Biochemist: The target is a type II toxin-antitoxin system RelE/ParE family toxin from Bacteroidota.

Target sequence: MKRLLLTERALDDIQDIYEYSATQWGDKVASDYIQGFEDCFSLLQSNEGLLKINRKISSRFIAYPIQKHILICDIIDDAICILTVRHASMDLMERLRKLEPTLDEEAKALFKRI

Starting antibody Fv: VH: QVQLQESGPGLVKPSETLSLTCAVSGYSVILFMDWGWIRQPPGKGLEWIGSIDDKGSTKYNPSLKSRVTISVDTSKNQFSLKLSSVTAADTAVYYCAGKYYVLTGFKNWGQGTLVTVSS VL: QSVLTQPPSVSAAPGQKVTISCSGSSSISDKDGFSWYQQLPGTAPKRLIYDDNLRSSGIPDRFSGSKSGTSATLGITGLQTGDEADYYCGTVDSSGNAVFGGGTKLEIK

The predicted pose of the binder on its target:
Amino acid sequence: MKRLLLTERALDDIQDIYEYSATQWGDKVASDYIQGFEDCFSLLQSNEGLLKINRKISSRFIAYPIQKHILICDIIDDAICILTVRHASMDLMERLRKLEPTLDEEAKALFKRI
Amino acid sequence: QVQLQESGPGLVKPSETLSLTCAVSGYSVILFMDWGWIRQPPGKGLEWIGSIDDKGSTKYNPSLKSRVTISVDTSKNQFSLKLSSVTAADTAVYYCAGKYYVLTGFKNWGQGTLVTVSS
Amino acid sequence: QSVLTQPPSVSAAPGQKVTISCSGSSSISDKDGFSWYQQLPGTAPKRLIYDDNLRSSGIPDRFSGSKSGTSATLGITGLQTGDEADYYCGTVDSSGNAVFGGGTKLEIK
Repeated sequence: MKRLLLTERALDDIQDIYEYSATQWGDKVASDYIQGFEDCFSLLQSNEGLLKINRKISSRFIAYPIQKHILICDIIDDAICILTVRHASMDLMERLRKLEPTLDEEAKALFKRI
Repeated sequence: QVQLQESGPGLVKPSETLSLTCAVSGYSVILFMDWGWIRQPPGKGLEWIGSIDDKGSTKYNPSLKSRVTISVDTSKNQFSLKLSSVTAADTAVYYCAGKYYVLTGFKNWGQGTLVTVSS
Repeated sequence: QSVLTQPPSVSAAPGQKVTISCSGSSSISDKDGFSWYQQLPGTAPKRLIYDDNLRSSGIPDRFSGSKSGTSATLGITGLQTGDEADYYCGTVDSSGNAVFGGGTKLEIK
């Protein structure tokens, strides 16, 4: 299995998704939705080829759709790095382009510890 | 926002069991987080008591492990600490805290509750 | 005794720079990350740095962290009177148990 790492940005995004979902539909629905991300992370660790099917949506990063969101990922050596979790929307590419330098720095900092 | 709040008796008699609960709001107690108890005797430093992960697995400070139990109540979205056979040396401010299981360091902290062990 | 050793205190003037060391014993893995916490009087600890050198959200860049082997350093530049606090390092030992340093009191003169 591949090692899977999450940036604090990605984890904070998941927490924000939980808070929004819980406000709209209650804690049970929110918990089930976020469990879907945890299940997805386990699947990707065992099947990294699923990331290779999805084409880059920026110059560097991989997008993997899950439920109503998209995981923005990188593969660094033998690790899958989840950089951010974004709602799927029409302006996603423009927003990611603005974040790309920051995401790259966060990925490099996290990987440097390995 | 994830918020943590300690609750429990502020006074415990020697030899009895100290029992505290941490209520977690704004996030699920079983998702991506390790939950810990840290204490601080008055005027002293931080001492980790133990942690429980999102799968229910526990780790305890070896110096305390024979007296410590940490558990999760998913129906109430809470986790708890029991410390048995207390003495005056167990007088401290007790914090509950959470960390993302893949990152270092406790990110979310309760405000702390003072527990005094006295007759 | 303590697996993480910090100086008991450091002092500096407003606007200056200070470093706080955290020296790990042989039981500390060089693979595990260090965290740093600020504790203002009467408050809970606040995480400043995680994974050796990453700042928590909202922490200004005048706070920095670094690691060398089993030792870590917190740097604070542009010192302000509000930085007067106790500072703790933290990590995990070789058994996966969390550990904290003894704390360092920062005094702003």

Structural biologist: Every structure and outcome we discuss is predicted, and none comes from a measurement.

Biochemist: Numbering sequentially along the heavy chain (HC) and light chain (LC), what does HC K107->R + LC D52->S + LC L54->V do?

Structural biologist: Originally, HC K107 and LC D52 form salt bridges with target D12 and R113, respectively, and LC L54 contacts target A109. The mutant is far less likely to bind, by the model, and cannot be placed reliably. Losing the aspartate's charge may contribute, but no substitution is isolated.

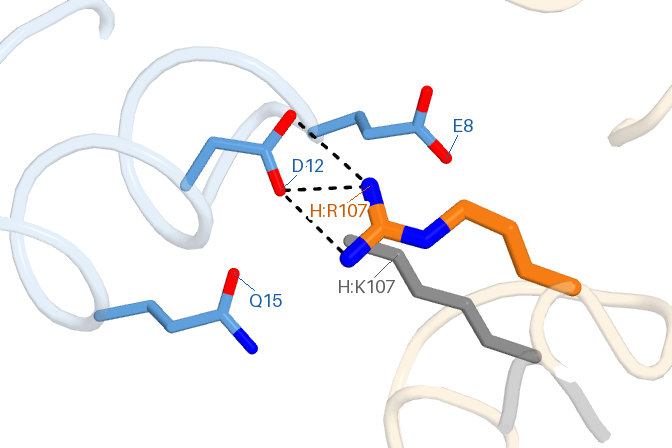
HC K107->R near target E8, D12 and Q15, with the old side chain gray, the new one orange and target residues blue. Dashes in these pictures mark polar contacts in a single prediction; the text goes by what most predictions agree on, which may be fewer bonds.

Biochemist: And LC N53->F?

Structural biologist: The asparagine grazes target K112. Predicted binding is essentially unchanged. Phenylalanine lies against target A109, K112 and R113, but the added contact brings no evident benefit.

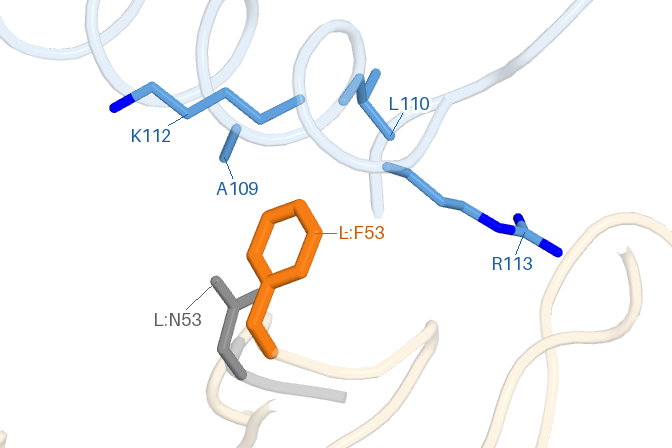
LC N53->F beside target A109, K112 and R113.

Biochemist: What about HC Y27->L + HC Y100->I?

Structural biologist: HC Y27 rests against target Q15 and Y18, while HC Y100 contacts target L11 and hydrogen-bonds to D12 and Q15. The model makes binding far less likely. No dependable structure emerges, but neither replacement offers tyrosine's ring or hydroxyl.

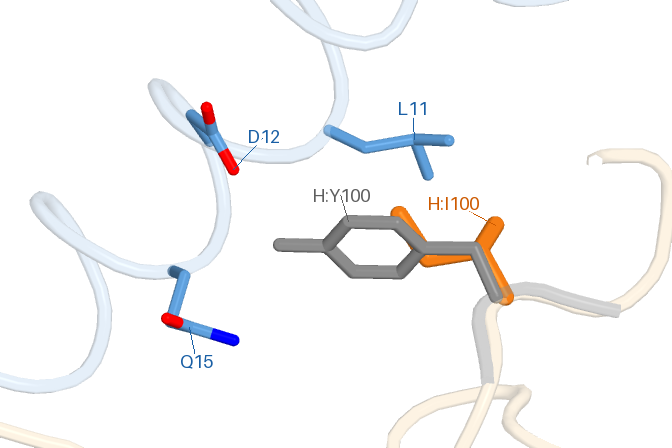
HC Y100->I overlaid on the earlier pose, with target L11, D12 and Q15.

Biochemist: How does HC L31->M + LC G33->A + LC Y50->K fare?

Structural biologist: HC L31 touches target Y18 and I34, LC G33 skims target R113, and LC Y50 meets target E8. This mutant is predicted less likely to bind. Its placement is uncertain, leaving the cause open.

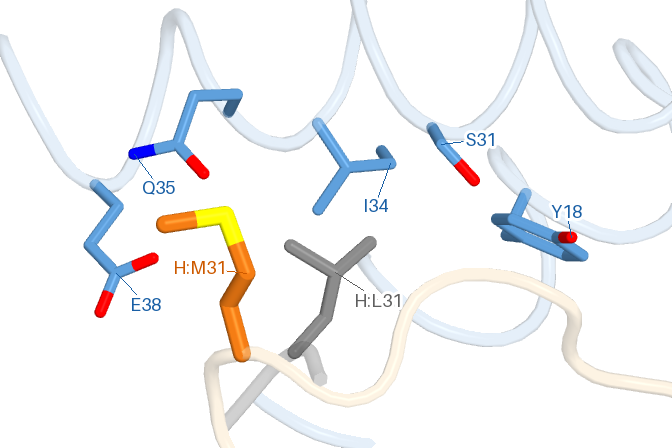
HC L31->M overlaid on the earlier pose, near target Y18 and I34.

Biochemist: And HC F32->R + HC Y100->F + LC D51->G?

Structural biologist: HC F32 nestles among target L11, I14, I34, E38 and F41. HC Y100 hydrogen-bonds to target D12 and Q15, and LC D51 pairs with target R113. Binding is less likely, by the model. Without a trustworthy pose, I can only suspect the lost polar contacts or a charge entering a largely hydrophobic patch.

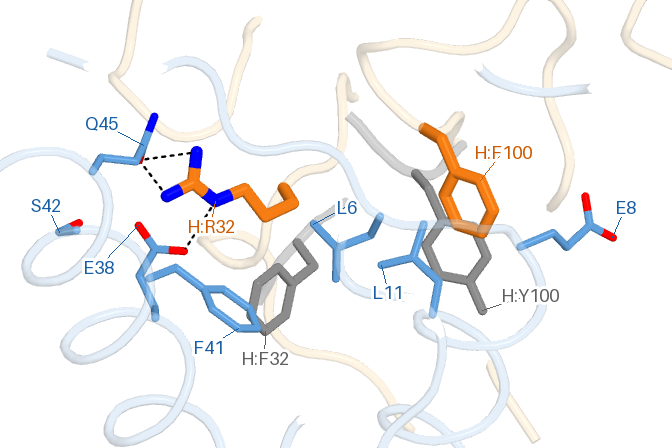
HC F32->R + HC Y100->F near target L11, E38 and F41.

Biochemist: What of LC Y50->N?

Structural biologist: This framework tyrosine leans on target E8. The modelled chance of binding holds steady. Asparagine hydrogen-bonds to that glutamate, perhaps compensating for the ring.

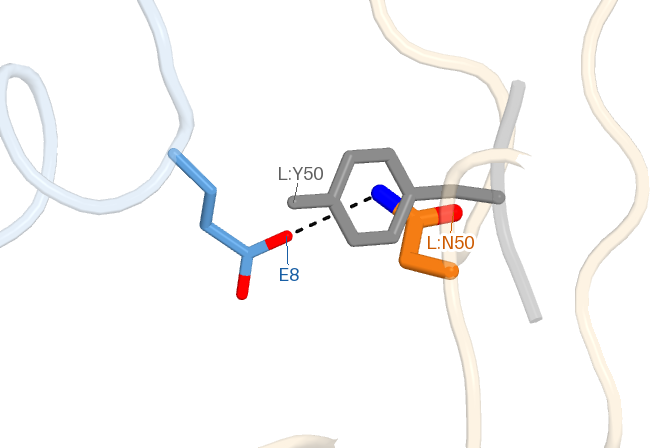
LC Y50->N beside target E8.

Biochemist: And HC S28->A + LC D32->E + LC S57->K?

Structural biologist: Only HC S28 has a consistent partner, target Y18. The model finds binding about as likely, so the starting sequence remains the working design. None of the replacements engages the target consistently, suggesting that the serine contact is dispensable.

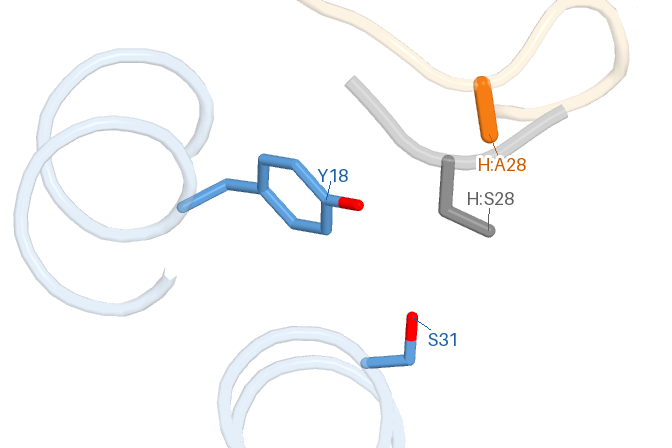
HC S28->A near target Y18 and S31.

Biochemist: What does HC V102->G do?

Structural biologist: This CDR-H3 valine touches target L6. The mutant is more likely to bind, by the model, and becomes the working design. Glycine only brushes target R113, but HC Y100 gains a hydrogen bond to the target D12 backbone. Glycine's flexibility may let the loop settle better.

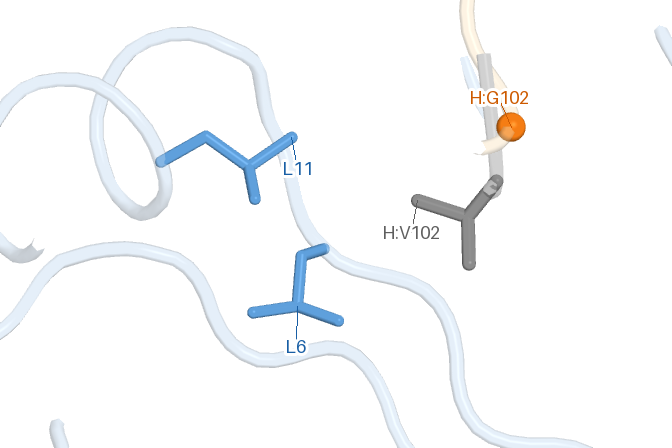
HC V102->G near target L6 and L11.

Biochemist: And HC L103->V + LC G33->L?

Structural biologist: HC L103 contacts target E8 and L11, while LC G33 hardly reaches target R113. Binding is predicted to be more likely, and both are kept. The valine makes only light contact, the new leucine rests against target R113, and LC N53 and the LC D51 backbone hydrogen-bond to target K112. These gains may outweigh HC Y100 losing its new bond, though the substitutions' effects cannot be separated.

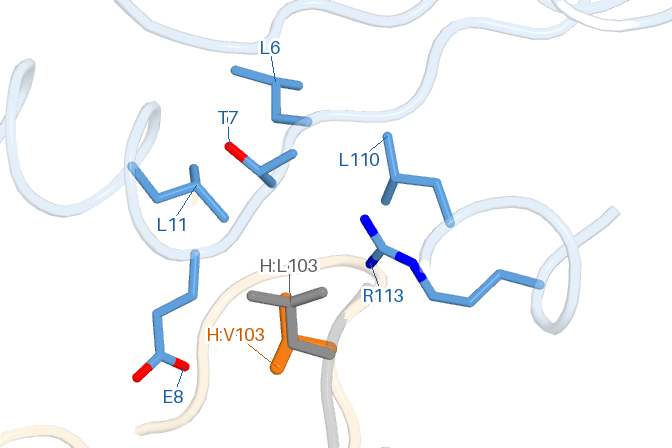
HC L103->V near target E8, L11 and R113.

Biochemist: What about HC V29->I?

Structural biologist: This CDR-H1 valine has no lasting target contact. The prediction hardly moves, so valine stays. Isoleucine finds no partner either.

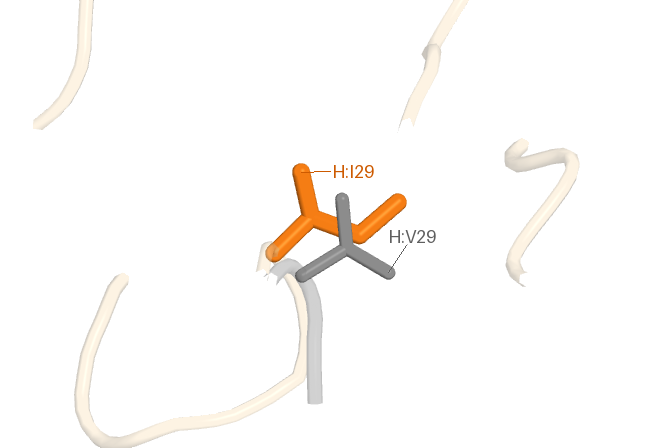
HC V29->I, with no target residue close enough to draw.

Biochemist: And HC L31->F?

Structural biologist: The leucine sits against target Y18 and I34. By the model, this mutant is more likely to bind, and it becomes the working design. Phenylalanine spans target S31, I34 and Q35, and HC Y100 regains its bond to the target D12 backbone. The broad ring probably covers this helical surface better.

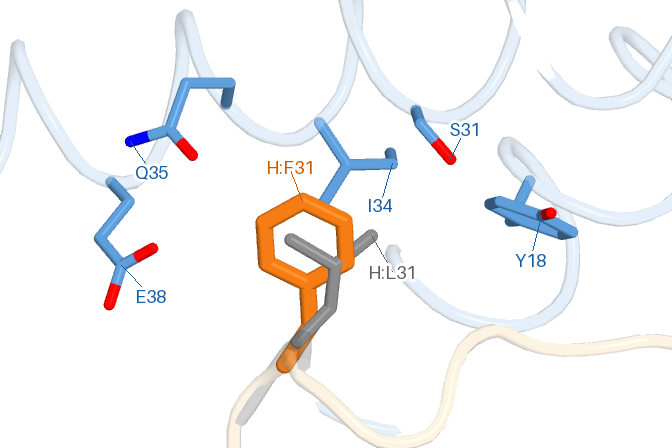
HC L31->F among target Y18, S31, I34 and Q35.

Biochemist: How about HC F32->M + HC Y100->K + LC D52->Y?

Structural biologist: HC F32 now contacts target L11, I14, E38 and F41, HC Y100 engages target E8, L11, D12 and Q15, and LC D52 just grazes target K112. Modelled binding becomes far less likely. The pose shifts, and methionine retains only target L11. Lysine forms a salt bridge with target D12 and the new tyrosine hydrogen-bonds to target K112, apparently too little to replace the HC rings.

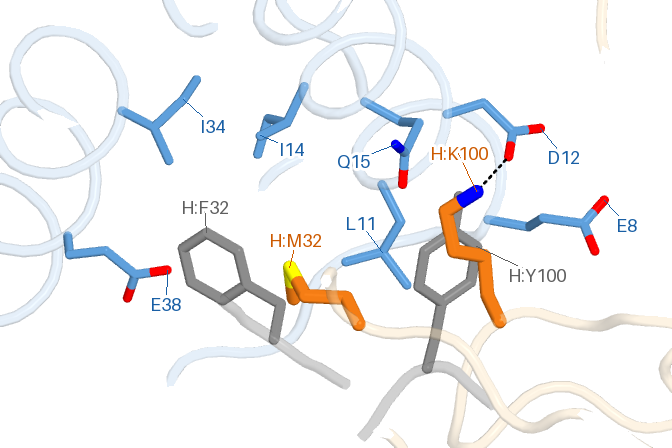
HC F32->M + HC Y100->K near target L11, D12, I14 and Q15.

Biochemist: And HC M33->Y + HC Y101->I + LC V92->E?

Structural biologist: HC M33 skims target Q15, HC Y101 skims target L11 and R113, and LC V92 has no stable partner. The model rates binding more likely, so all three join the working design. HC Y33 hydrogen-bonds to target Q15, while isoleucine grazes target L11 and glutamate stays unengaged. The new bond is a plausible but unproven cause.

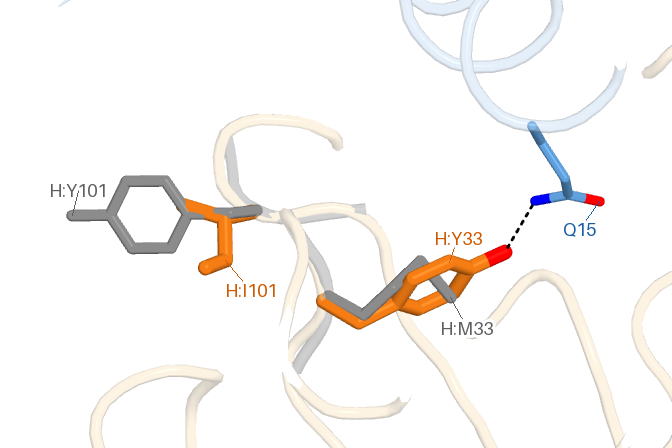
HC M33->Y + HC Y101->I with target Q15.

Biochemist: What does HC Y27->F + HC F32->L + HC V103->I do?

Structural biologist: HC Y27 contacts target Q15 and Y18, HC F32 fills the patch around target I14 and F41, and HC V103 makes only glancing contacts. The mutant is computed to be less likely to bind. HC F27 keeps the tyrosine's partners and HC I103 meets target E8, but HC L32 reaches only target L11, and HC K55 loses its salt bridge to target E38. An underfilled patch may contribute.

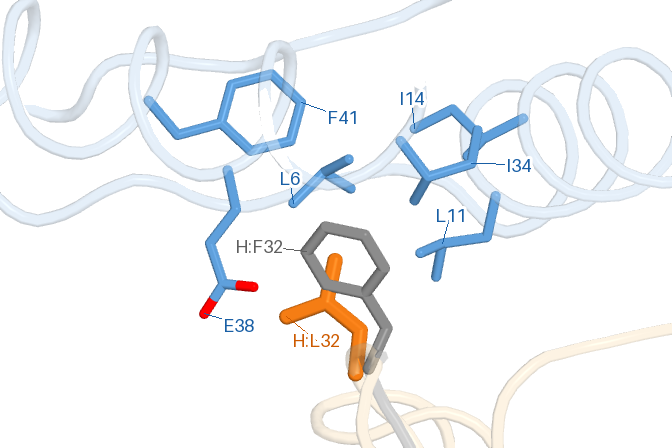
HC F32->L among target L11, I14, E38 and F41.

Biochemist: And HC Y33->H + LC Y50->A?

Structural biologist: HC Y33 hydrogen-bonds to target Q15, and LC Y50 rests against target E8. Binding comes out less likely in the model. Both smaller residues scarcely reach those partners, and either loss could matter.

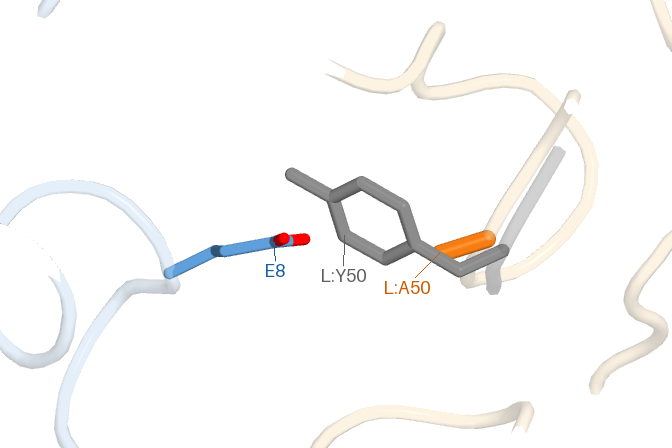
LC Y50->A beside target E8.

Biochemist: What about HC F32->T?

Structural biologist: The ring contacts target L11, I14, E38 and F41. This mutant is far less likely to bind, by the model. Threonine holds no consistent contact and the pose shifts, suggesting that a small polar side chain cannot anchor this patch.

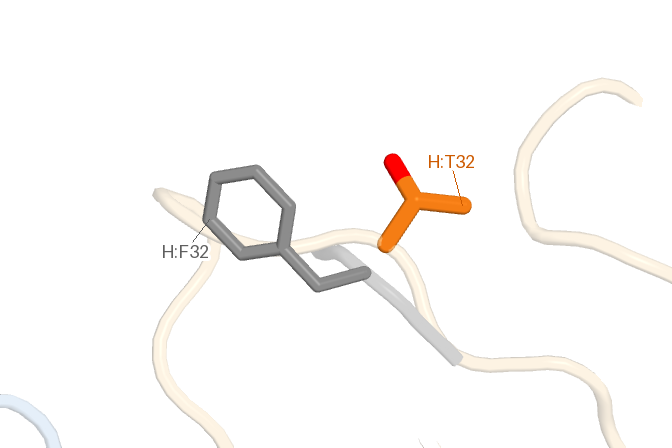
HC F32->T with the old binder overlaid on the new pose, and no target residue close enough to draw.

Biochemist: And HC Y27->T?

Structural biologist: The tyrosine lies along target Q15 and Y18. The predicted likelihood of binding falls. Threonine hydrogen-bonds to target Q15, but HC Y33 and HC Y100 lose their bonds to it, and the HC K55 salt bridge disappears. The ring may help keep that network aligned.

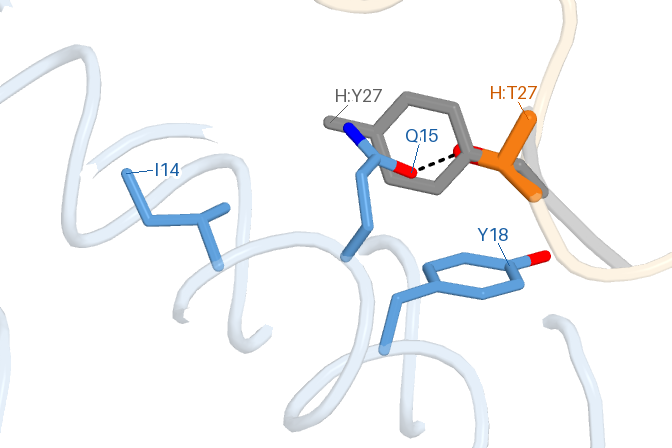
HC Y27->T near target I14, Q15 and Y18.

Biochemist: Which design comes out best overall?

Structural biologist: The working design carrying HC L31->F + HC M33->Y + HC Y101->I + HC V102->G + HC L103->V + LC G33->L + LC V92->E. By the model, it is far more likely to bind than the start, and its interface is confidently predicted.

Final sequence: VH: QVQLQESGPGLVKPSETLSLTCAVSGYSVIFFYDWGWIRQPPGKGLEWIGSIDDKGSTKYNPSLKSRVTISVDTSKNQFSLKLSSVTAADTAVYYCAGKYIGVTGFKNWGQGTLVTVSS VL: QSVLTQPPSVSAAPGQKVTISCSGSSSISDKDLFSWYQQLPGTAPKRLIYDDNLRSSGIPDRFSGSKSGTSATLGITGLQTGDEADYYCGTEDSSGNAVFGGGTKLEIK

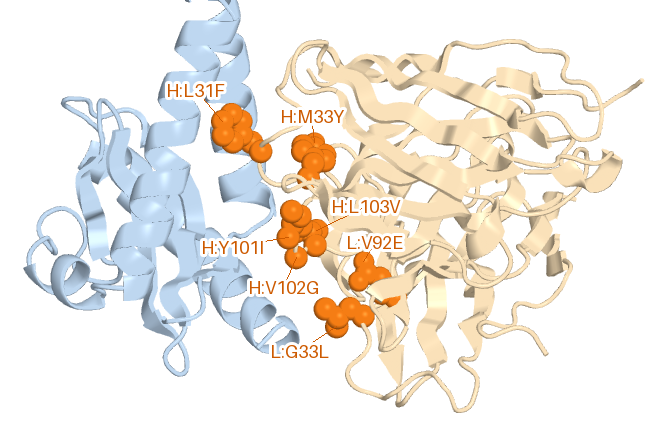
The final complex, with the target pale blue, the binder pale orange and side chains differing from the start as orange spheres.

Biochemist: What does this target want from a binder?

Structural biologist: The predictions favor aromatic side chains against its helices: HC F32 at target L11, I14 and F41, HC F31 at target I34, and HC Y27 at target Q15 and Y18. They also favor hydrogen-bonding tyrosines, HC Y100 for target D12 and Q15 and HC Y33 for target Q15, though that evidence comes from combined substitutions. Glycine is preferred to valine at HC 102.

Around this core, the favored design keeps positive charges, with HC K55, HC K107 and LC R47 facing target E38, D12 and E8, respectively, while LC L33, D51 and N53 engage target K112. The predictions argue against replacing the central rings with smaller, aliphatic or charged side chains, above all at HC 32, and against assuming that extra contact at the rim will help.